Designing a nanobody against bacterial 7,8-dihydroneopterin aldolase

Target sequence: MSFDINISGIEAFGKHGIYQSEKNNEQKFLIDIFITIEKLREDNIDNTINYENLVDDSIALVQNESFDLIETLSQKIGKYIIEKYSNLEAFNLKYVKITIHKPETSLSNRTENISVTYHEQLK

Starting nanobody, numbered sequentially along the chain: EVQLQASGGGLVQPGGSLRLSCAASGIIFSKYDMSWYRQAPGKQREVVATIFAGGNTYYQDSVEGRFTISRDMAKNTVYLQMNSLKPEDTAVYFCNAELPIGPGKNYWGQGTQVTVSS

Predicted complex (target, then binder):
């Protein structure tokens, strides 16, 4: 039937932001991945998503790209997952939600956290 | 036995073009994500472009619009067409095959050197 997969608090270091210091120096980001799949095949390890790959792919995107906005970063991670896992026979991808947290922001003395969420409903 | 044979590297001038090829054997080609990675001296290996098993593509922002990944299913070969080459594209390029589901098996080819200089 349908399954919700949650991976929370993935730590990644990258250079994202509009300020030159953010473009030159790594800062910590936290990534939450939420996806919904509809399984089409029998219970078999060969027919499921490898959760380590979801983690590794999201970390790689944070490390290898540099965007001004974390909105853009969240969208890139979400679109990557959609592109990778669409059109596979093992399951249907139904929903993707990506949250990026920026815990080391200059607002951290006035807020606990700033985060942005990208989400997409698929057919 | 899985083998990935990358070729097509070389020395070109800025603005030039190269086409990399990676022939795969020992896998069911249509089930794998095929990627090109590159590694410049002193830098970490990074993904440049991927053609996913389902046929969709991904490009790193720095190469989008200049590089095109494609595959020939009959020849079990993935290609990277590199146009408008810049000195910062200088690196060793590696072909990778990754199974996107299940235990996540990965295979790497030998690197091919691309050098862009005047």
């Amino acid at each position: 039937m349908s399954f919700d997969i949650n991976i929370s608090g993935i730590e990644a270091f990258g250079k994202h932001g509009i300020y030159q210091s953010e473009k030159n120096n790594e800062q910590k980001f936290l990534i939450d991945i939420f996806i919904t799949i509809e399984k089409l095949r029998e219970d078999n390890i060969d027919n499921t998503i490898n959760y380590e790959n979801l983690v590794d792919d999201s970390i790689a995107l944070v490390q290898n790209e540099s965007f001004d906005l974390i909105e853009t970063l969240s969208q890139k991670i979400g679109k990557y997952i959609i592109e990778k896992y669409s059109n596979l026979e093992a399951f249907n991808l139904k929903y993707v939600k990506i949250t990026i947290h920026k815990p080391e922001t200059s607002l951290s003395n006035r807020t606990e956290n700033i985060s942005v969420t990208y989400h997409e409903q698929l057919k | 036995e899985v083998q990935l044979q990358a070729s097509g590297g070389g020395l070109v001038q800025p603005g030039g073009s190269l086409r990399l090829s990676c022939a795969a054997s020992g896998i069911i080609f249509s089930k794998y994500d095929m990627s090109w990675y590159r590694q410049a001296p002193g830098k970490q290996r990074e993904v440049v472009a991927t053609i996913f098993a389902g046929g969709n593509t991904y490009y790193q922002d720095s190469v989008e619009g200049r590089f095109t990944i494609s595959r020939d299913m009959a020849k079990n070969t993935v290609y990277l067409q590199m146009n408008s080459l810049k000195p910062e594209d200088t690196a060793v390029y590696f072909c990778n095959a990754e199974l996107p589901i299940g235990p996540g098996k990965n295979y790497w080819g030998q690197g091919t050197q691309v050098t862009v200089s005047s």

All structures and changes in binding described here come from computation, not from measurement.

Round 1. Q: What does leucine in place of the binder's Lys105, in CDR3, do? A: The design ranks about level with the starting nanobody, which remains the reference. Neither side chain makes lasting contact with the target, so losing the positive charge probably matters little.

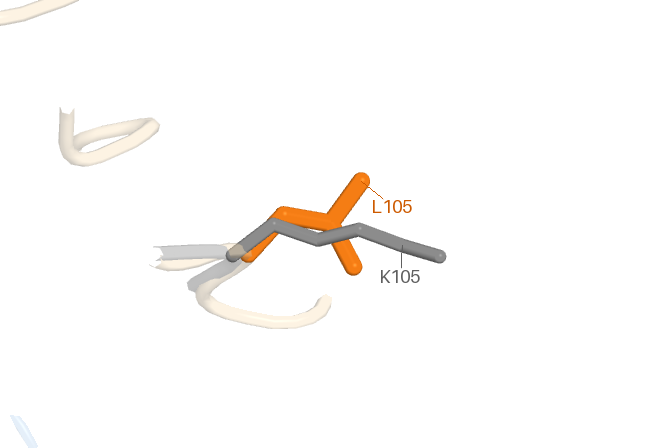
Leucine in place of Lys105, with no target residue near enough to draw; close-ups show old side chains in gray, new ones in orange and target residues in blue. These views use one predicted model apiece and draw its polar contacts as dashes; some don't hold up in repeat predictions, and the text doesn't count them.

Round 2. Q: How does phenylalanine in place of the binder's Tyr58, in CDR2, fare? A: Predicted binding is essentially unchanged, and the swap is not kept. Both rings rest against the target's Leu61 and Tyr80. Removing the hydroxyl costs a hydrogen bond to target Glu65, which apparently adds little here.

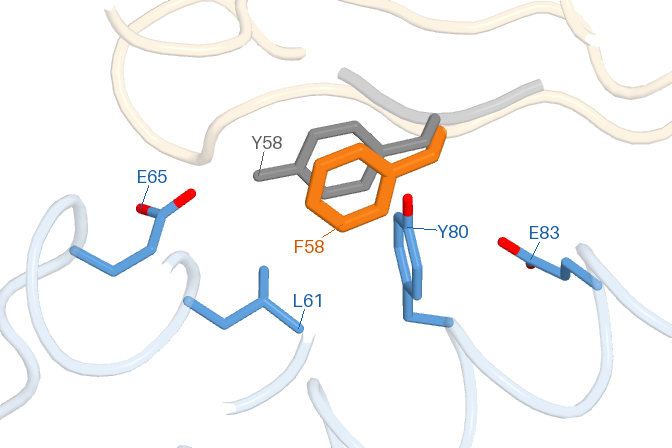
Phenylalanine in place of Tyr58, with target Leu61, Glu65, Tyr80 and Glu83.

Round 3. Q: What about histidine in place of Thr57 in the binder's CDR2, with asparagine in place of Glu98 in CDR3? A: The ranking hardly moves, so the reference stands. Either residue at 57 only grazes the target's Glu83. Asn98 gives up a salt bridge to target Lys84, but escapes the like charge of target Asp57 and hydrogen-bonds to target Asn53. The binder's Pro100 also gains a backbone hydrogen bond to target Asn50. Gains and losses may cancel.

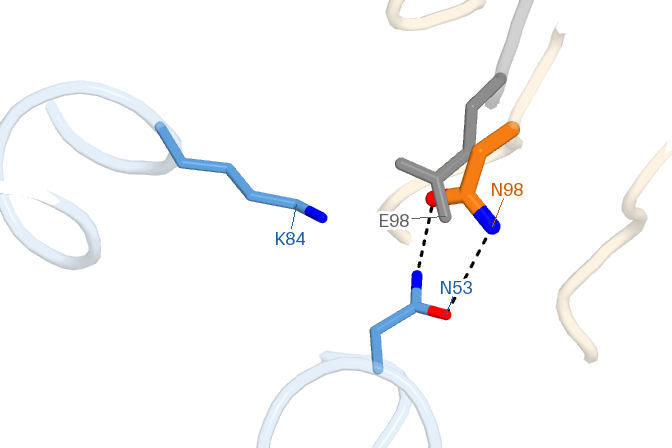
Asparagine in place of Glu98, with target Asn53 and Lys84.

Round 4. Q: What follows from leucine in place of the binder's Ile101, in CDR3? A: This design ranks better and becomes the reference. Isoleucine touches the target's Thr48 and Phe91; leucine keeps both and adds Asn47, Ile49, Tyr85 and Leu88. The side chains are equal in size, but leucine branches farther from the backbone, which probably suits this largely hydrophobic pocket.

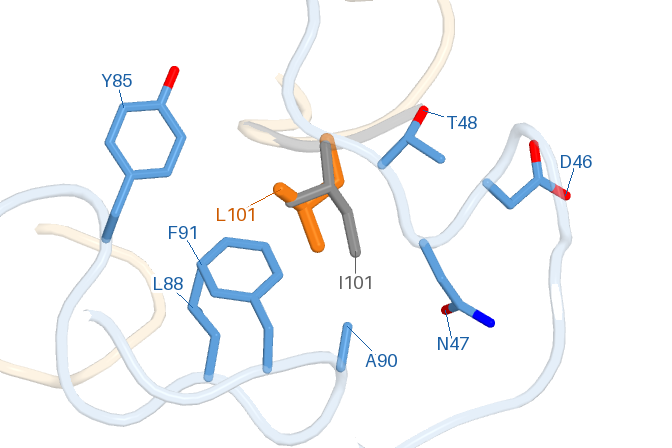
Leucine in place of Ile101, with target Asp46, Asn47, Thr48, Tyr85, Leu88, Ala90 and Phe91.

Round 5. Q: And tyrosine in place of the binder's Leu101? A: The design is predicted to bind more weakly, so leucine stays. The ring retains the target's Leu88 and Phe91 and reaches Asp46 and Ala90, but loses Asn47, Thr48, Ile49 and Tyr85. It seems too bulky to settle where leucine does. In the binder's framework, Asp61 also loses its hold on target Glu65 and Phe67.

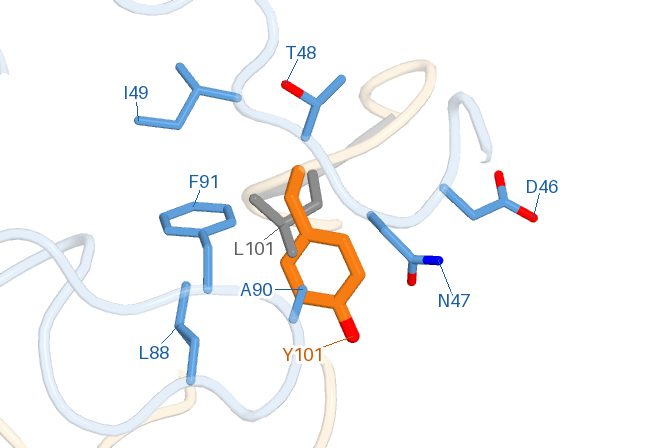
Tyrosine in place of Leu101, with target Asp46, Asn47, Thr48, Ile49, Leu88, Ala90 and Phe91.

Round 6. Q: What comes of asparagine in place of Gly54 in the binder's CDR2, with arginine in place of Glu98? A: Tighter binding is predicted, and both swaps enter the reference. Glycine merely brushes the target's Ser86 and Asn87, whereas the asparagine amide hydrogen-bonds to the backbone of target Glu83, Lys84 and Ser86. Arg98 trades the salt bridge with target Lys84 for one with target Asp57, although it now sits near that lysine's like charge. The binder's Asn56 gains a hydrogen bond to target Glu83 too. Either swap, or both, could be responsible.

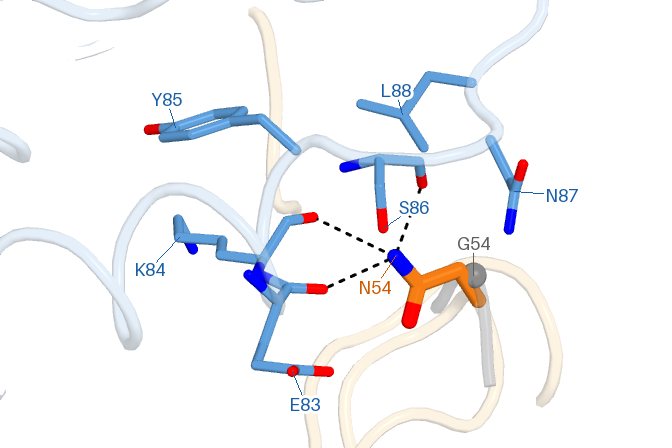
Asparagine in place of Gly54, with target Glu83, Lys84, Tyr85, Ser86, Asn87 and Leu88.

Round 7. Q: How does glutamate in place of the binder's Asp33, in CDR1, compare? A: It ranks worse and is dropped. The salt bridge to the target's Lys84 survives, but the longer side chain brings its negative charge near target Asp57, a likely source of repulsion. Contacts around target Lys76 also rearrange: the binder's Tyr58 and Tyr59 let go of it while its Asp61 forms a salt bridge there.

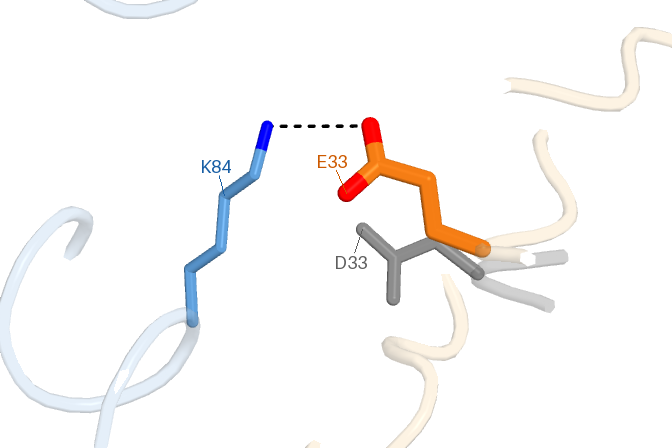
Glutamate in place of Asp33, with target Lys84.

Round 8. Q: What is the effect of tyrosine in place of the binder's Phe52, in CDR2? A: The design ranks far worse and is set aside. Phenylalanine lies against Tyr80, Glu83 and Lys84 on a target helix. With tyrosine, no reliable bound arrangement emerges, so there are no new contacts to interpret. The site may have no room for an added polar hydroxyl.

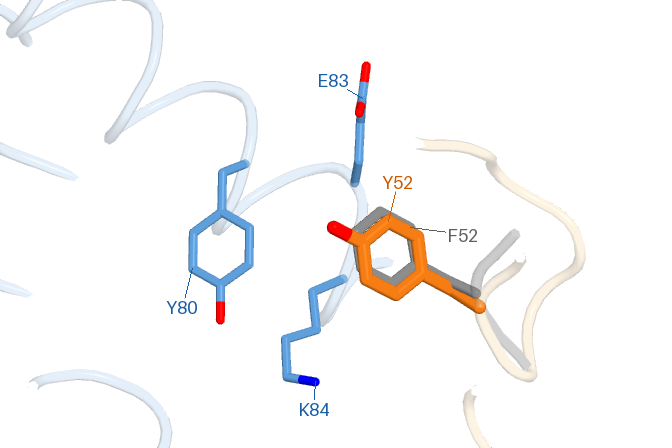
Tyrosine in place of Phe52, with target Tyr80, Glu83 and Lys84.

Round 9. Q: What happens with aspartate in place of the binder's Gly102, in CDR3? A: Predicted binding is much weaker, and the reference holds. The glycine backbone hydrogen-bonds to the target's Thr48 and Asn50, while aspartate makes no stable contact. The binder's Pro103 now leans on target Asn50, but its Leu101 loses target Asn47, Thr48 and Ile49. The loop probably needs glycine's smallness or flexibility to lie this close.

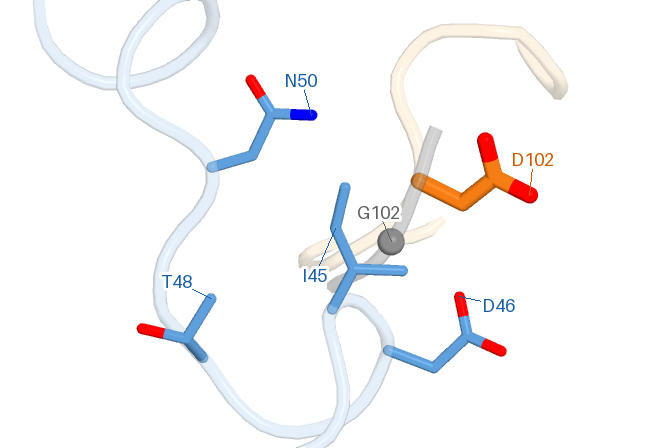
Aspartate in place of Gly102, with target Ile45, Asp46, Thr48 and Asn50.

Round 10. Q: What about tryptophan in place of the binder's Asp33, with tyrosine in place of Asn56 in CDR2? A: The pair ranks far worse and is discarded; the binder cannot be placed on the target with confidence. In the reference, Asp33 pairs with target Lys84, and Asn56 hydrogen-bonds to both the backbone and side chain of target Glu83. Large rings may disrupt these polar contacts, but the two effects cannot be separated.

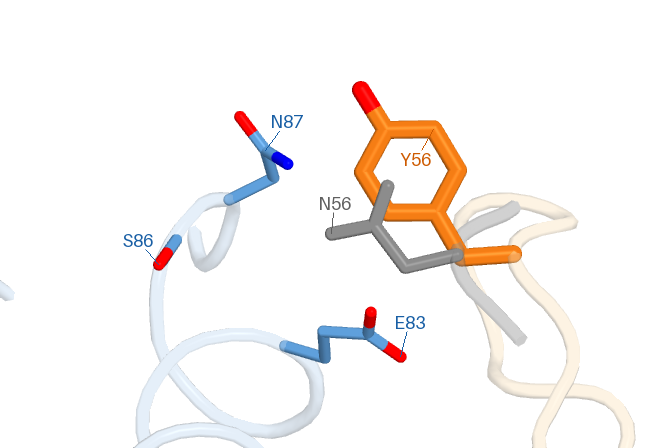
Tyrosine in place of Asn56, with target Glu83, Ser86 and Asn87.

Round 11. Q: How do valine in place of Pro100 and valine in place of Leu101 fare together in the binder's CDR3? A: The design ranks worse, and neither is kept. Val100 presses on the target's Lys84 and Tyr85, which proline only skims. The shorter Val101, however, keeps just target Phe91 from leucine's pocket, and the binder's Pro103 loses its backbone hydrogen bond to target Asn50. An underfilled pocket is a plausible cause, though removing proline could also reshape the loop.

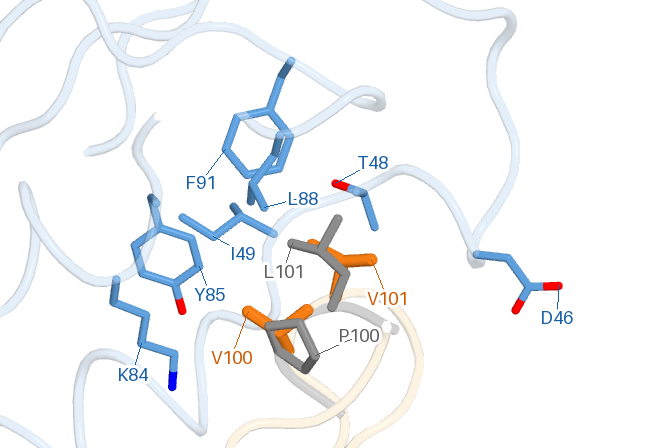
Valines in place of Pro100 and Leu101, with target Asp46, Thr48, Ile49, Lys84, Tyr85, Leu88 and Phe91.

Round 12. Q: What results from phenylalanine in place of the binder's Tyr58, with aspartate in place of Gly102? A: Much weaker binding is predicted, leaving the reference unchanged. Phe58 keeps the packing against target Leu61, Lys76 and Tyr80, without the hydrogen bond to Glu65. Asp102 again forfeits the backbone bonds to target Thr48 and Asn50, and the binder's Pro103 loses its own bond to that asparagine. Given round 9, the aspartate is the likely cause.

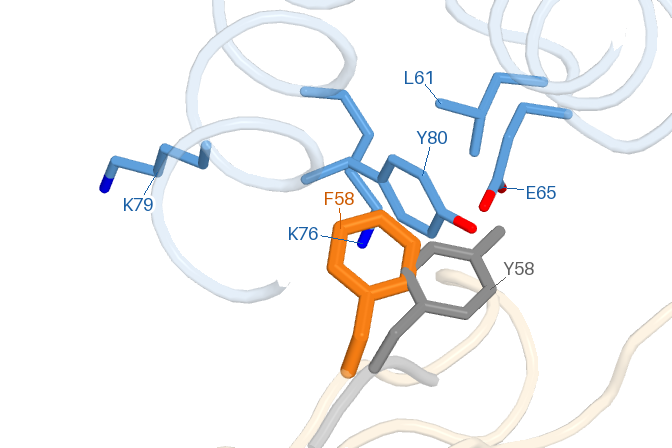
Phenylalanine in place of Tyr58, with target Leu61, Glu65, Lys76, Lys79 and Tyr80.

Round 13. Q: What does phenylalanine in place of the binder's Tyr58 do alone in the current reference? A: It ranks better and is carried forward. The hydrogen bond to target Glu65 goes, but the ring adds target Lys79 to Leu61, Lys76 and Tyr80. The same swap made no difference in round 2, where it reached neither lysine. Its value therefore seems to depend on the rest of the binder, perhaps through how the ring meets the lysines' hydrocarbon stems.

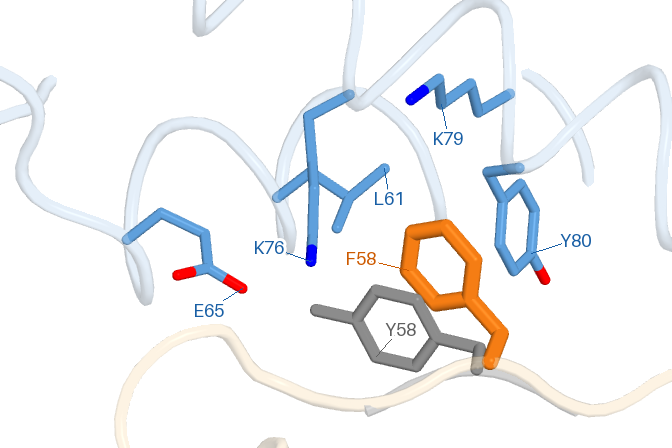
Phenylalanine in place of Tyr58, with target Leu61, Glu65, Lys76, Lys79 and Tyr80.

Round 14. Q: What about serine in place of the binder's Phe52, with valine in place of Leu101? A: The design ranks far worse and is not retained. No dependable model of the complex results. Both swaps shrink hydrophobic side chains, one lying on the target's Tyr80 helix and the other in the pocket by target Phe91. Lost packing is a reasonable guess, but each swap's share is unknown.

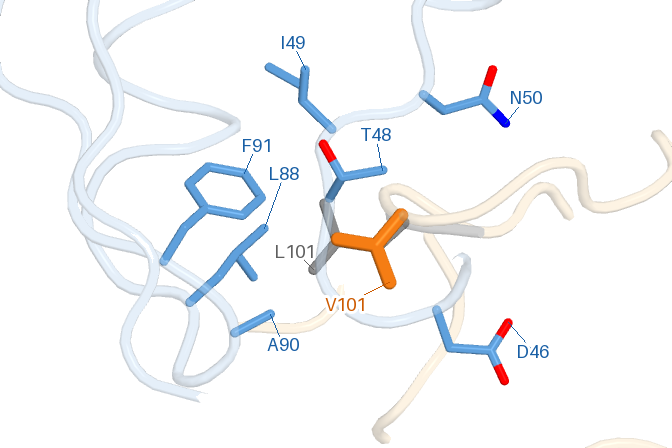
Valine in place of Leu101, with target Asp46, Thr48, Ile49, Asn50, Leu88, Ala90 and Phe91.

Round 15. Q: How does aspartate in place of the binder's Arg98 compare? A: It is predicted to bind much more weakly, so arginine stays. Aspartate forms a salt bridge with the target's Lys84 but loses arginine's bridge to target Asp57 and its packing on target Asn53. The binder's Phe58 also slips off target Lys79. Since the binder's Asp33 already pairs with that Lys84, reaching the target's acid is probably worth more than a second bridge to the lysine.

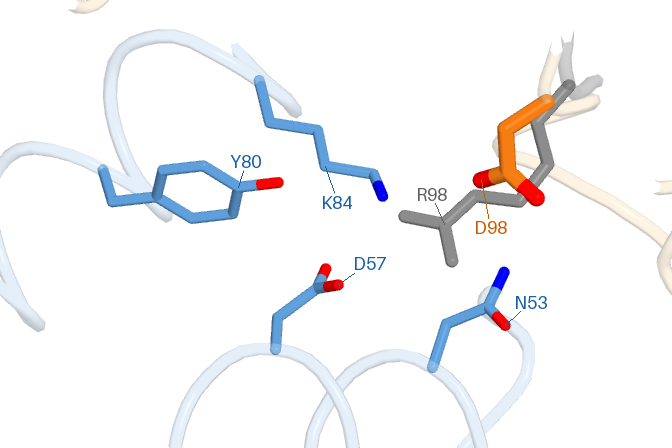
Aspartate in place of Arg98, with target Asn53, Asp57, Tyr80 and Lys84.

The best design overall comes from round 13 and carries Asn54, Phe58, Arg98 and Leu101. It ranks far better than the starting nanobody, and its interface is predicted with confidence.

Final sequence: EVQLQASGGGLVQPGGSLRLSCAASGIIFSKYDMSWYRQAPGKQREVVATIFANGNTFYQDSVEGRFTISRDMAKNTVYLQMNSLKPEDTAVYFCNARLPLGPGKNYWGQGTQVTVSS

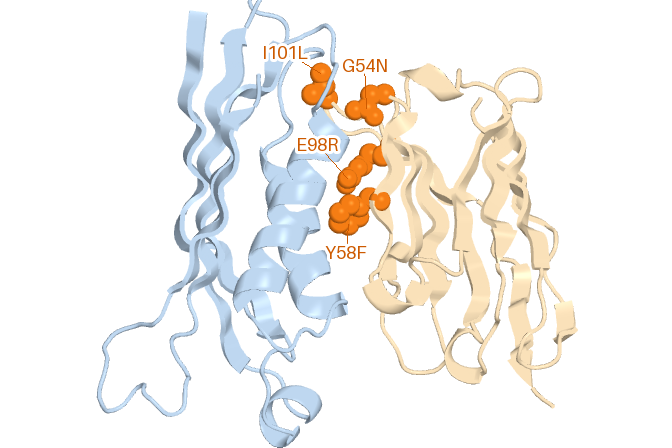
The final complex, with the target pale blue, the binder pale orange and side chains that differ from the start as orange spheres.

What does this target want from a binder? In CDR3, the predictions favor leucine at 101 to fill the pocket by target Ile49, Tyr85, Leu88 and Phe91, then glycine at 102 for backbone bonds to target Thr48 and Asn50. They favor a short acid at binder position 33 for target Lys84, and a long, positive arginine at 98 for target Asp57.

In CDR2, they favor phenylalanine at 52 and, in this setting, at 58, both against the helix bearing target Tyr80. Asparagines at binder positions 54 and 56 supply hydrogen bonds at that helix's end, though neither was tested alone.

The predictions argue against tyrosine at binder position 52 or 101, glutamate at 33, and aspartate at 98 or 102. Valine at 101, serine at 52 and large rings at 33 and 56 also look unfavorable, but appear only in paired swaps.